# A nanobody against a DUF721 domain protein

The target is a DUF721 domain-containing protein from Cytophagales, and the sequence may cover just one domain of it. The site is a helical surface that mixes hydrophobic, polar and charged side chains.

Target sequence: MYDKEYNKLPSRRTPDPKPIGEALKAFLDAQKWSVKYESNRLKVDWAKIVGEFVAQQTEKVEIRNKKIFIRVAQPTLRYELLMQKTSIIYRVNSHFGKRMIEDVVLL

Starting nanobody: QVQLQESGGGLVQAGGSLRLSCAASGNTSSIDAMGWYRQAPGKEREFVAGIRSSETIYADSVKGRFTISRDNAKNTVYLQMNSLKPEDTAVYYCAAFGIGEFASYWGQGTQVTVSS

Computed backbone of the complex, before any changes:
């Protein structure tokens, strides 16, 4: 389960306040961790999102800049995924519970 | 439920043209994309062309010769096939793909035969 504490904005702590620069660094580090966590979860759960057959044929899957990049070995499967971009977007976003991607790119 | 009905197949000489039509009926608001596949005797079914929103997709073997289009008011997709070759001989199937789930609907197919 995703831990919200790793995504929280830095806040004032007790017993004493921390410098603004330190709080900003903690926020940025949490953002990097969240991106890494979501990328790893995508790879682990790919079969749940697209089904076992498609997952077994997937050579690469990655999310960048609100796009999911997918490489499959078989040209026939590539065309099938292109025809179903809307379903892929829906399933990925539903899996993460937020708008992770807006487009599908077949490599 | 969506039903697809192909028409426009037939026998044509090499170099000739045909226009296939696929009319969709039923719950057509659930359709996201439509396209054409074909299957020659003894071969696997292969993708020919597809259309989603304003985006078109063509198999390399038909680019420049075939054109897919859609009339949303009629829920009908067309495949204009020009410069036909004997290797284009196949049963052509219309397909529709739904929104949200990996759902697909298929027509019964229409025979296209290109004689040399």

Numbering runs sequentially along each chain and follows no antibody scheme. All structures and binding outcomes here are computational estimates, and none has been measured.

At the start, the binder's CDR1 meets target Met83 and Thr86, while CDR2 lies along Tyr79, Leu82, Lys85 and Thr86. CDR3 covers target Met83, Gln84 and Ser87 and reaches Val50, Ile88 and Arg91. Framework residues Tyr37 and Phe47 add contacts with target Tyr79, Glu80 and Met83. Each candidate is made from the running best and compared with it.

## The surface from Tyr79 to Thr86

The first candidate carries Y58H in CDR2, where the binder's Tyr58 only grazes target Tyr79. After this substitution, the binder is predicted to bind about as before. Histidine makes the same marginal contact, so the choice of ring probably matters little this far out. Tyr58 stays.

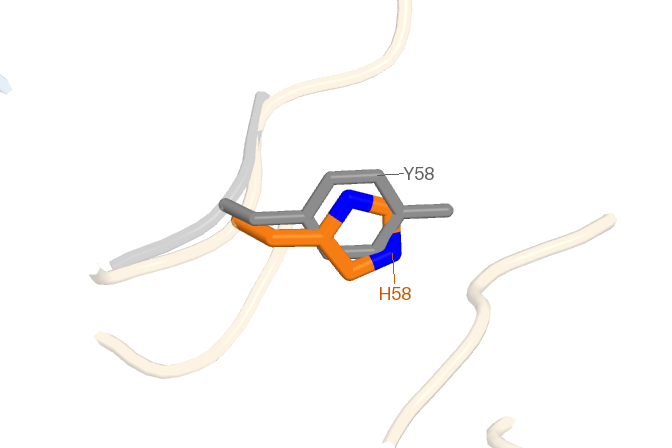
Close-up of Y58H with no target residue near enough to draw, in the colours used for all close-ups: old side chain gray, new one orange, target residues blue. Each close-up shows one of several predicted models, with close polar atoms joined by dashes; some don't hold up in repeat predictions, and the text doesn't count them.

F97Y adds a hydroxyl to the binder's Phe97, a CDR3 residue resting against target Met83 and Gln84. Introduced into this binder, it is a predicted improvement for binding. Tyrosine keeps both contacts. A ring with a polar tip may suit a spot where methionine sits beside glutamine, although no new hydrogen bond appears to explain the gain. This candidate becomes the running best.

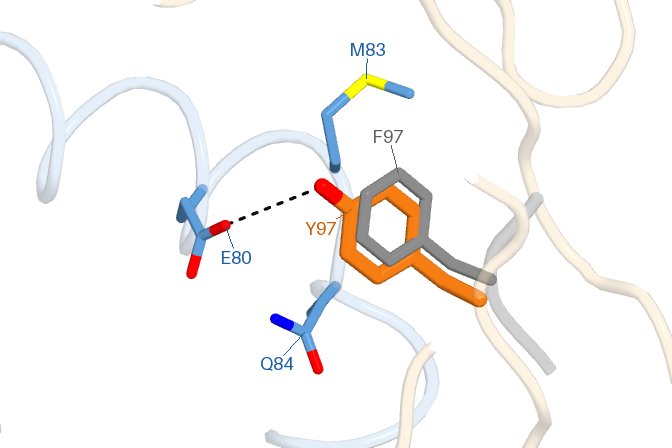
F97Y shown with target Glu80, Met83 and Gln84.

The next candidate combines D32Y, M34F and Y97F. In CDR1, Asp32 hydrogen-bonds to target Thr86 and Met34 brushes Met83, while Tyr97 in CDR3 lies on Met83 and Gln84. Predicted binding, given these substitutions, drops sharply, and no reliable bound arrangement emerges. The starting design accommodates Phe97, so the bulkier CDR1 residues are the likelier cause, but their effects cannot be separated. All three are discarded.

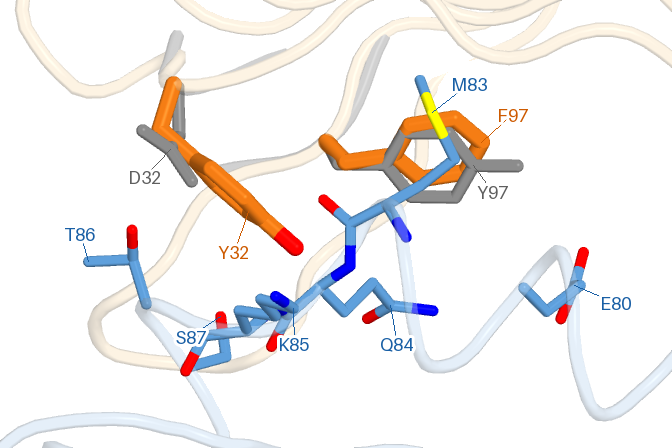
D32Y and Y97F overlaid on the earlier design's pose, with target Glu80 and Met83 through Ser87.

## The CDR3 loop and the base of CDR2

I99F replaces a CDR3 isoleucine that lightly touches target Thr86 and Ser87. According to the structural model, it decreases binding to the target. The ring settles against Thr86, while the binder's Arg52 stops packing on target Lys85. The new contact may not repay the adjustment around it, though the contacts give no firm explanation. Ile99 is retained.

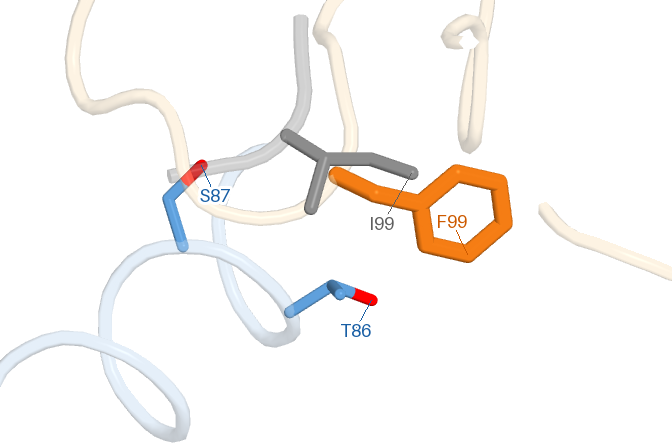
I99F beside target Thr86 and Ser87.

G98L gives a side chain to the neighbouring binder position, where glycine makes a backbone hydrogen bond to target Ser87. Assuming the binder acquires it, the complex is expected to be more stable. The hydrogen bond persists, and the leucine side chain finds no target partner. Elsewhere, the binder's Arg52 no longer sits close to the like charge of target Lys85, and Ile57 loses contact with target Leu82. Replacing flexible glycine may steady the loop, and reduced charge repulsion could also help. Leu98 joins the running best.

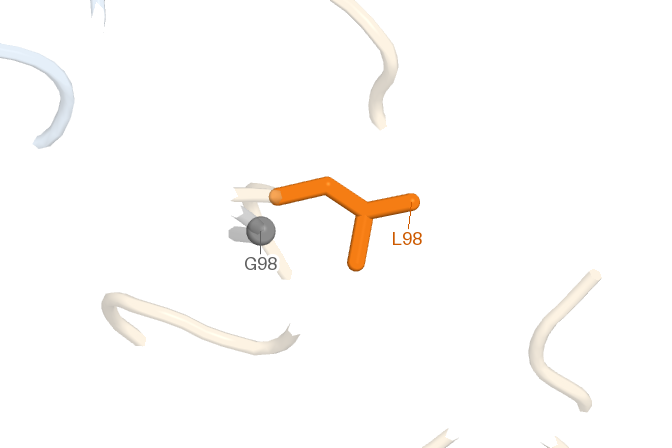
Close-up of G98L, with no target residue close enough to be drawn.

I99F is now tested beside Leu98, with the binder's Ile99 still skimming target Thr86 and Ser87. After this substitution, the binder is expected to bind much as it did. Phenylalanine again lies on Thr86, and this time Arg52 loses its contact with target Met83. The differing outcomes suggest that the ring's value depends on its neighbours. The running best is unchanged.

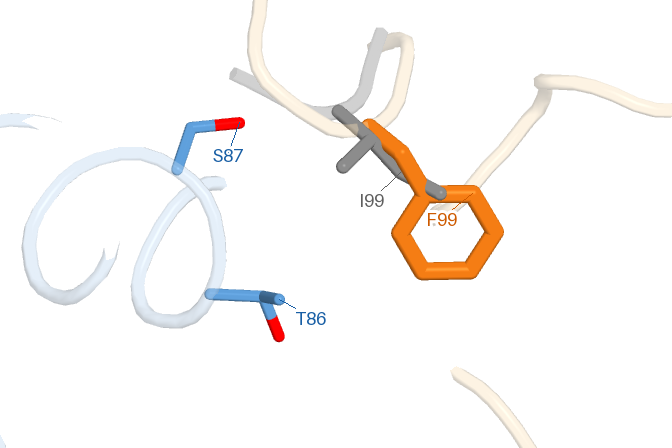
I99F in the Leu98 background, with target Thr86 and Ser87.

G50R puts a long, positive side chain at the base of CDR2, where the binder's Gly50 makes faint contact with target Met83. Introduced into this binder, it is a major predicted setback for binding. The model cannot place the nanobody with confidence. Glycine probably leaves room for the target's methionine, and arginine would crowd that space. Gly50 remains.

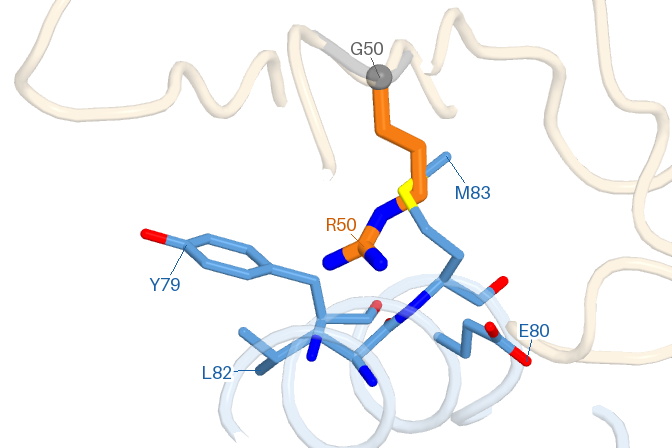
G50R overlaid on the earlier design's pose, with target Tyr79, Glu80, Leu82 and Met83.

L98P changes the binder's Leu98, whose contact is the backbone hydrogen bond to target Ser87. Binding, given proline here, is predicted to stay roughly level. The bond survives, and since proline has no backbone NH, it presumably uses the carbonyl oxygen. Leucine and proline both restrict the backbone more than glycine does, which fits the idea that this position shapes the loop. Leu98 is kept.

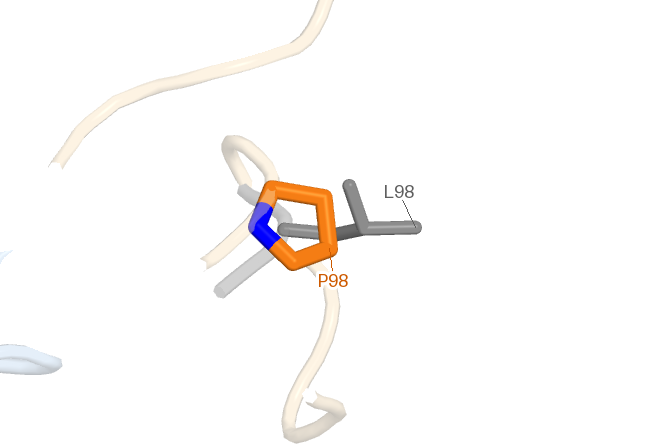
Close-up of L98P, with no target residue within drawing range.

## The Val50 and Ile88 patch and the tip of CDR2

F102I alters the binder's Phe102, a CDR3 ring spread across target Val50, Leu81, Gln84, Ile88 and Arg91. According to the structural model, it increases binding to the target. Isoleucine keeps Val50, Ile88 and Arg91 and gives up the other two. The binder's Ser104 gains a hydrogen bond to target Glu80, Ile57 returns to Leu82, and Phe47 leaves Met83. A compact hydrophobic side chain may fill this patch while letting the rest of CDR3 seat better. The candidate takes over as the running best.

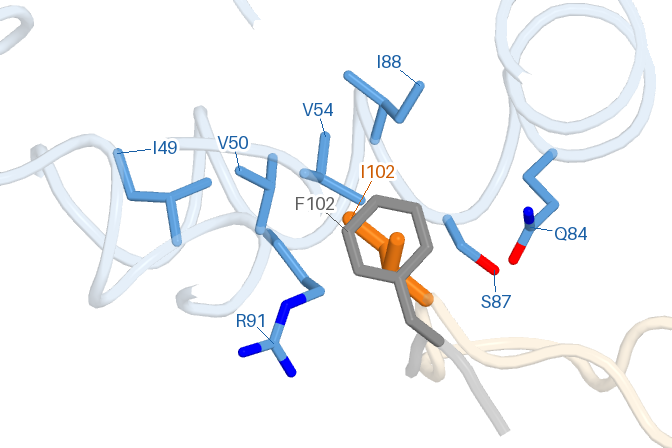
F102I among target Ile49, Val50, Val54, Gln84, Ser87, Ile88 and Arg91.

S54G removes a small CDR2 side chain that has no consistent contact with the target. Assuming the binder acquires it, the modelled complex will be about as stable as before. Glycine has no regular partner either, so there is probably little at stake here. Ser54 stays.

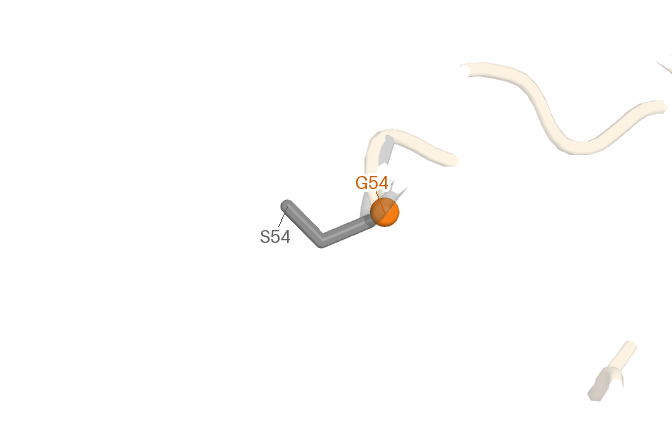
Close-up of S54G, with no target residue near enough to show.

I102L swaps the binder's Ile102, in contact with target Val50, Ile88 and Arg91, for its isomer. After this substitution, the binder is predicted to bind more loosely. Leucine keeps Val50 and Arg91 but trades Ile88 for Gln84 and Ser87, and the bond from Ser104 to target Glu80 disappears. Leucine branches one carbon farther from the backbone, which may be enough to shift the loop. Ile102 is retained.

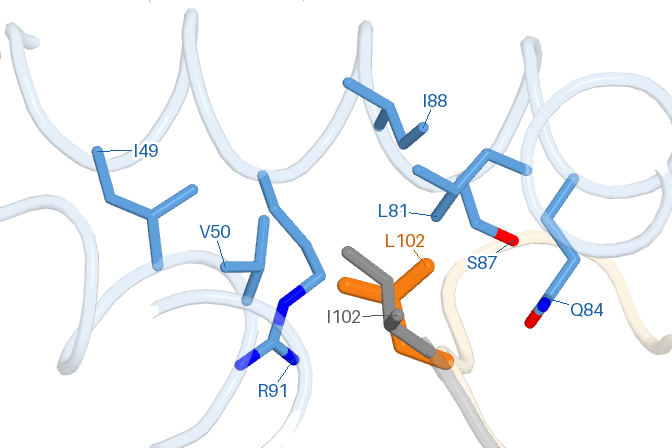
I102L with target Ile49, Val50, Leu81, Gln84, Ser87, Ile88 and Arg91.

## Around Met83 and Glu80

G50M offers a flexible, hydrophobic side chain where the binder's Gly50 just reaches target Met83. Introduced into this binder, it is a severe setback for predicted binding, leaving no dependable model of the complex. Methionine is chemically well matched to the nearby target residue and carries no charge, so lack of room is the likelier problem. It is not adopted.

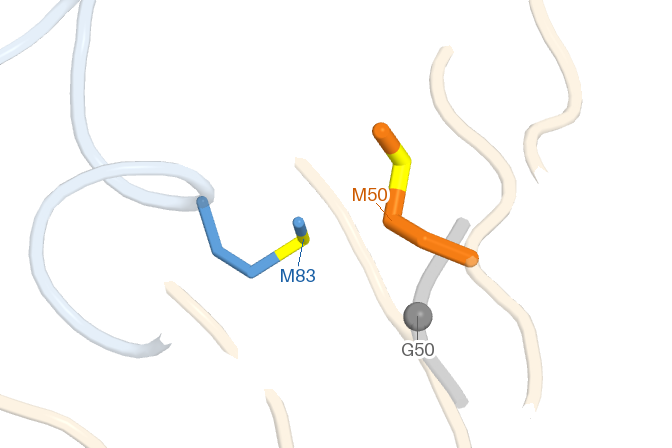
G50M next to target Met83.

Another candidate makes D32I, Y97I and S104A together. At this stage the binder's Asp32 grazes target Met83 and Thr86, Tyr97 rests on Glu80, Met83 and Gln84, and Ser104 hydrogen-bonds to Glu80. Computed binding, given these substitutions, falls steeply, and the nanobody's placement becomes uncertain. The set removes a charge, an aromatic ring and a hydrogen-bonding hydroxyl at once, so no single loss can be blamed. None is carried forward.

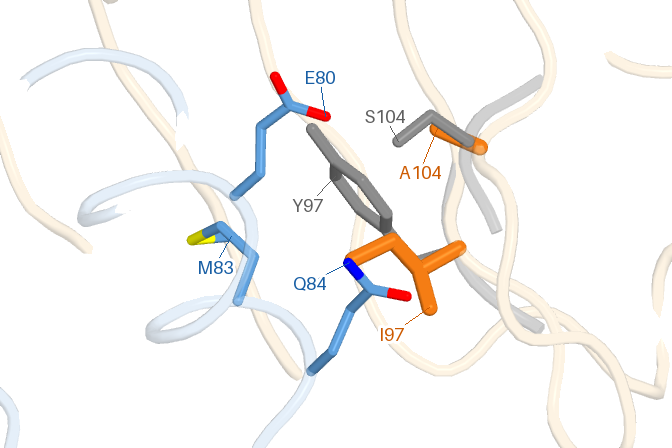
Y97I and S104A overlaid on the earlier design's pose, with target Glu80, Met83 and Gln84.

Y97L changes only the binder's Tyr97, the ring lying across target Glu80, Met83 and Gln84. According to the structural model, it greatly decreases binding, and no convincing docked position is found. Hydrophobicity alone appears insufficient: a broad, flat ring probably covers this surface in a way leucine cannot. Losing the ring could also account for the preceding candidate's result. Tyr97 stays.

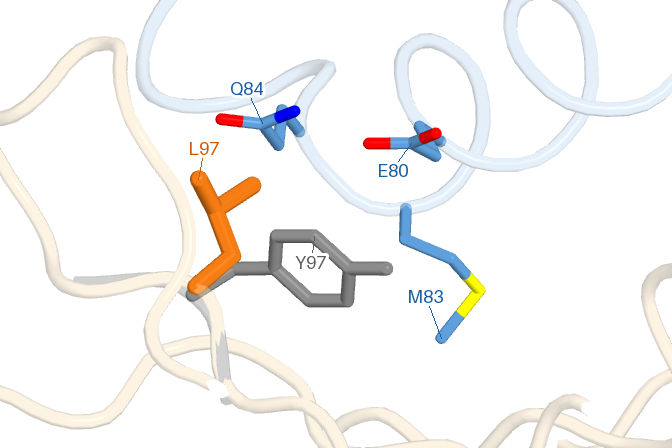
Y97L overlaid on the earlier design's pose, with target Glu80, Met83 and Gln84.

G50D places a short acidic side chain at the binder's Gly50, which still has only a glancing contact with target Met83. Assuming the binder acquires it, the complex is predicted to be far less stable, with no trustworthy binding geometry. Positive, neutral and negative replacements give the same result, pointing to a need for space or for glycine's backbone freedom. Gly50 is kept.

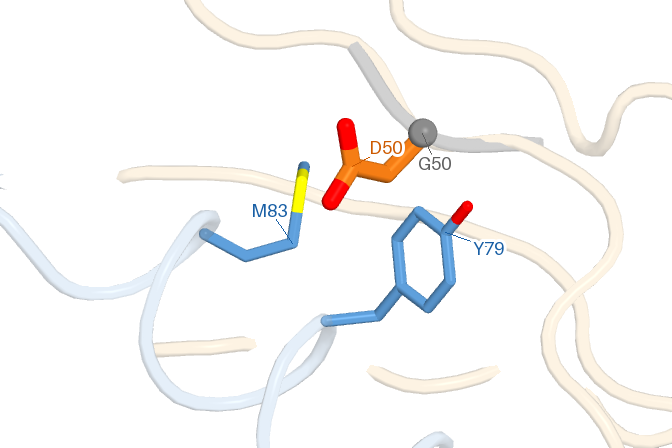
G50D overlaid on the earlier design's pose, with target Tyr79 and Met83.

## From Met83 to Arg91

A33N, R52V and I99F together change all three CDRs. The binder's Ala33 sits against target Met83, Arg52 lies on Met83 and hydrogen-bonds to Thr86, and Ile99 brushes Ser87. After these substitutions, the binder is predicted to bind more tightly. Asn33 hydrogen-bonds to the backbone of Met83, Val52 keeps the packing on that residue, and Phe99 covers Thr86 and reaches Tyr90. The binder's Ile102 also gains target Ser87, while Glu101 loses its backbone bond to it.

Shortening residue 52 may make room for the ring near Thr86, and it removes a positive charge from the vicinity of target Lys85. These are inferences: I99F alone brings no predicted gain in either earlier background, and the other substitutions are not tested separately. All three enter the running best.

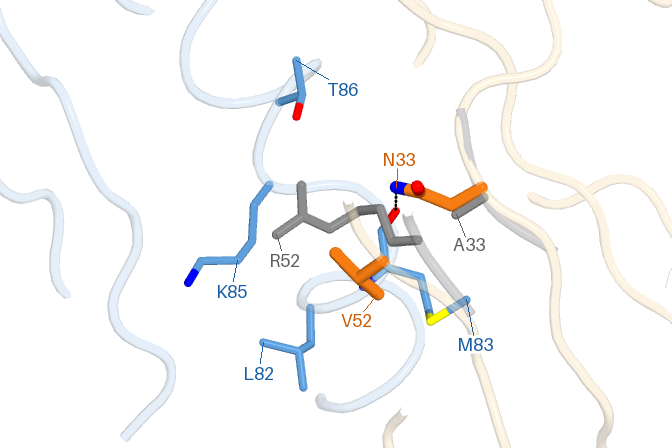
R52V and A33N with target Leu82, Met83, Lys85 and Thr86.

I102L is tested in this background, where the binder's Ile102 contacts target Val50, Ser87, Ile88 and Arg91. Introduced into this binder, it is a predicted setback for binding. Leucine keeps Ile88 this time but exchanges Ser87 for Gln84. The binder's Phe47 regains target Met83, and Ser104 again loses its bond to Glu80. Both leucine variants and the original phenylalanine touch Gln84 and lack that bond, suggesting that they seat CDR3 less favorably. Ile102 stays.

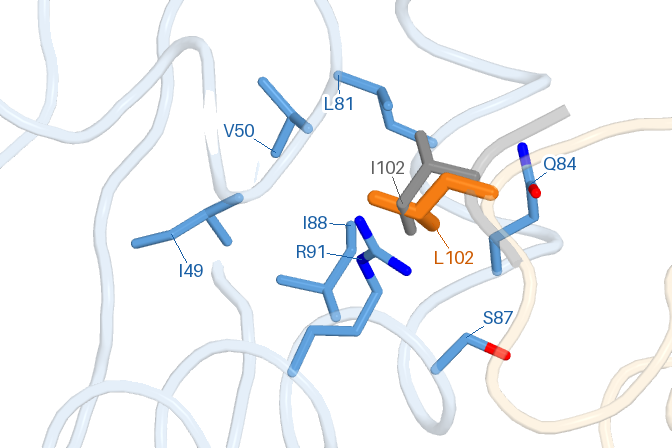
I102L in the updated background, with target Ile49, Val50, Leu81, Gln84, Ser87, Ile88 and Arg91.

## The resulting design

The best design overall carries A33N, R52V, F97Y, G98L, I99F and F102I. It is predicted to bind far better than the starting nanobody, and its interface is modelled with confidence.

Final sequence: QVQLQESGGGLVQAGGSLRLSCAASGNTSSIDNMGWYRQAPGKEREFVAGIVSSETIYADSVKGRFTISRDNAKNTVYLQMNSLKPEDTAVYYCAAYLFGEIASYWGQGTQVTVSS

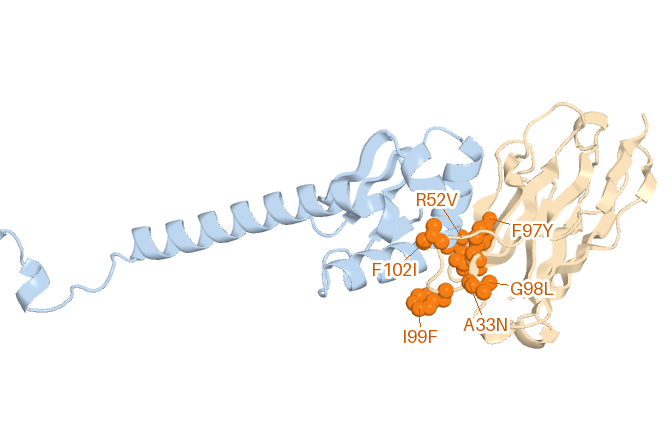
The whole final complex, with the target pale blue, the binder pale orange and side chains that differ from the start as orange spheres.

## What this target wants

The predictions favor a binder that surrounds target Met83 while leaving it room. That means glycine at binder position 50 and an aromatic ring at 97, preferably tyrosine, spanning Met83 and Gln84. Asn33 and Val52 complete this surround and Phe99 extends onto target Thr86 and Tyr90, although those three are supported only as a set.

At the target's Val50 and Ile88 patch, the predictions favor compact, beta-branched isoleucine at binder position 102, accompanied by a hydrogen bond from Ser104 to target Glu80. Position 98 does better with leucine or proline than with glycine, probably through loop shape. CDR3 also uses its backbone to hydrogen-bond to target Gln84, Ser87 and Arg91. Along the rest of the site, binder Tyr37, Arg45, Phe47 and Ile57 meet target Thr76, Tyr79, Glu80 and Leu82, but their side-chain preferences are untested.

The models argue against adding a side chain at binder position 50, replacing the ring at 97 with an aliphatic residue, or treating leucine as equivalent to isoleucine at 102. Added bulk at 32 and 34 is suspect, though untested in isolation. Positions 54 and 58 tolerate the substitutions tried, with no predicted gain.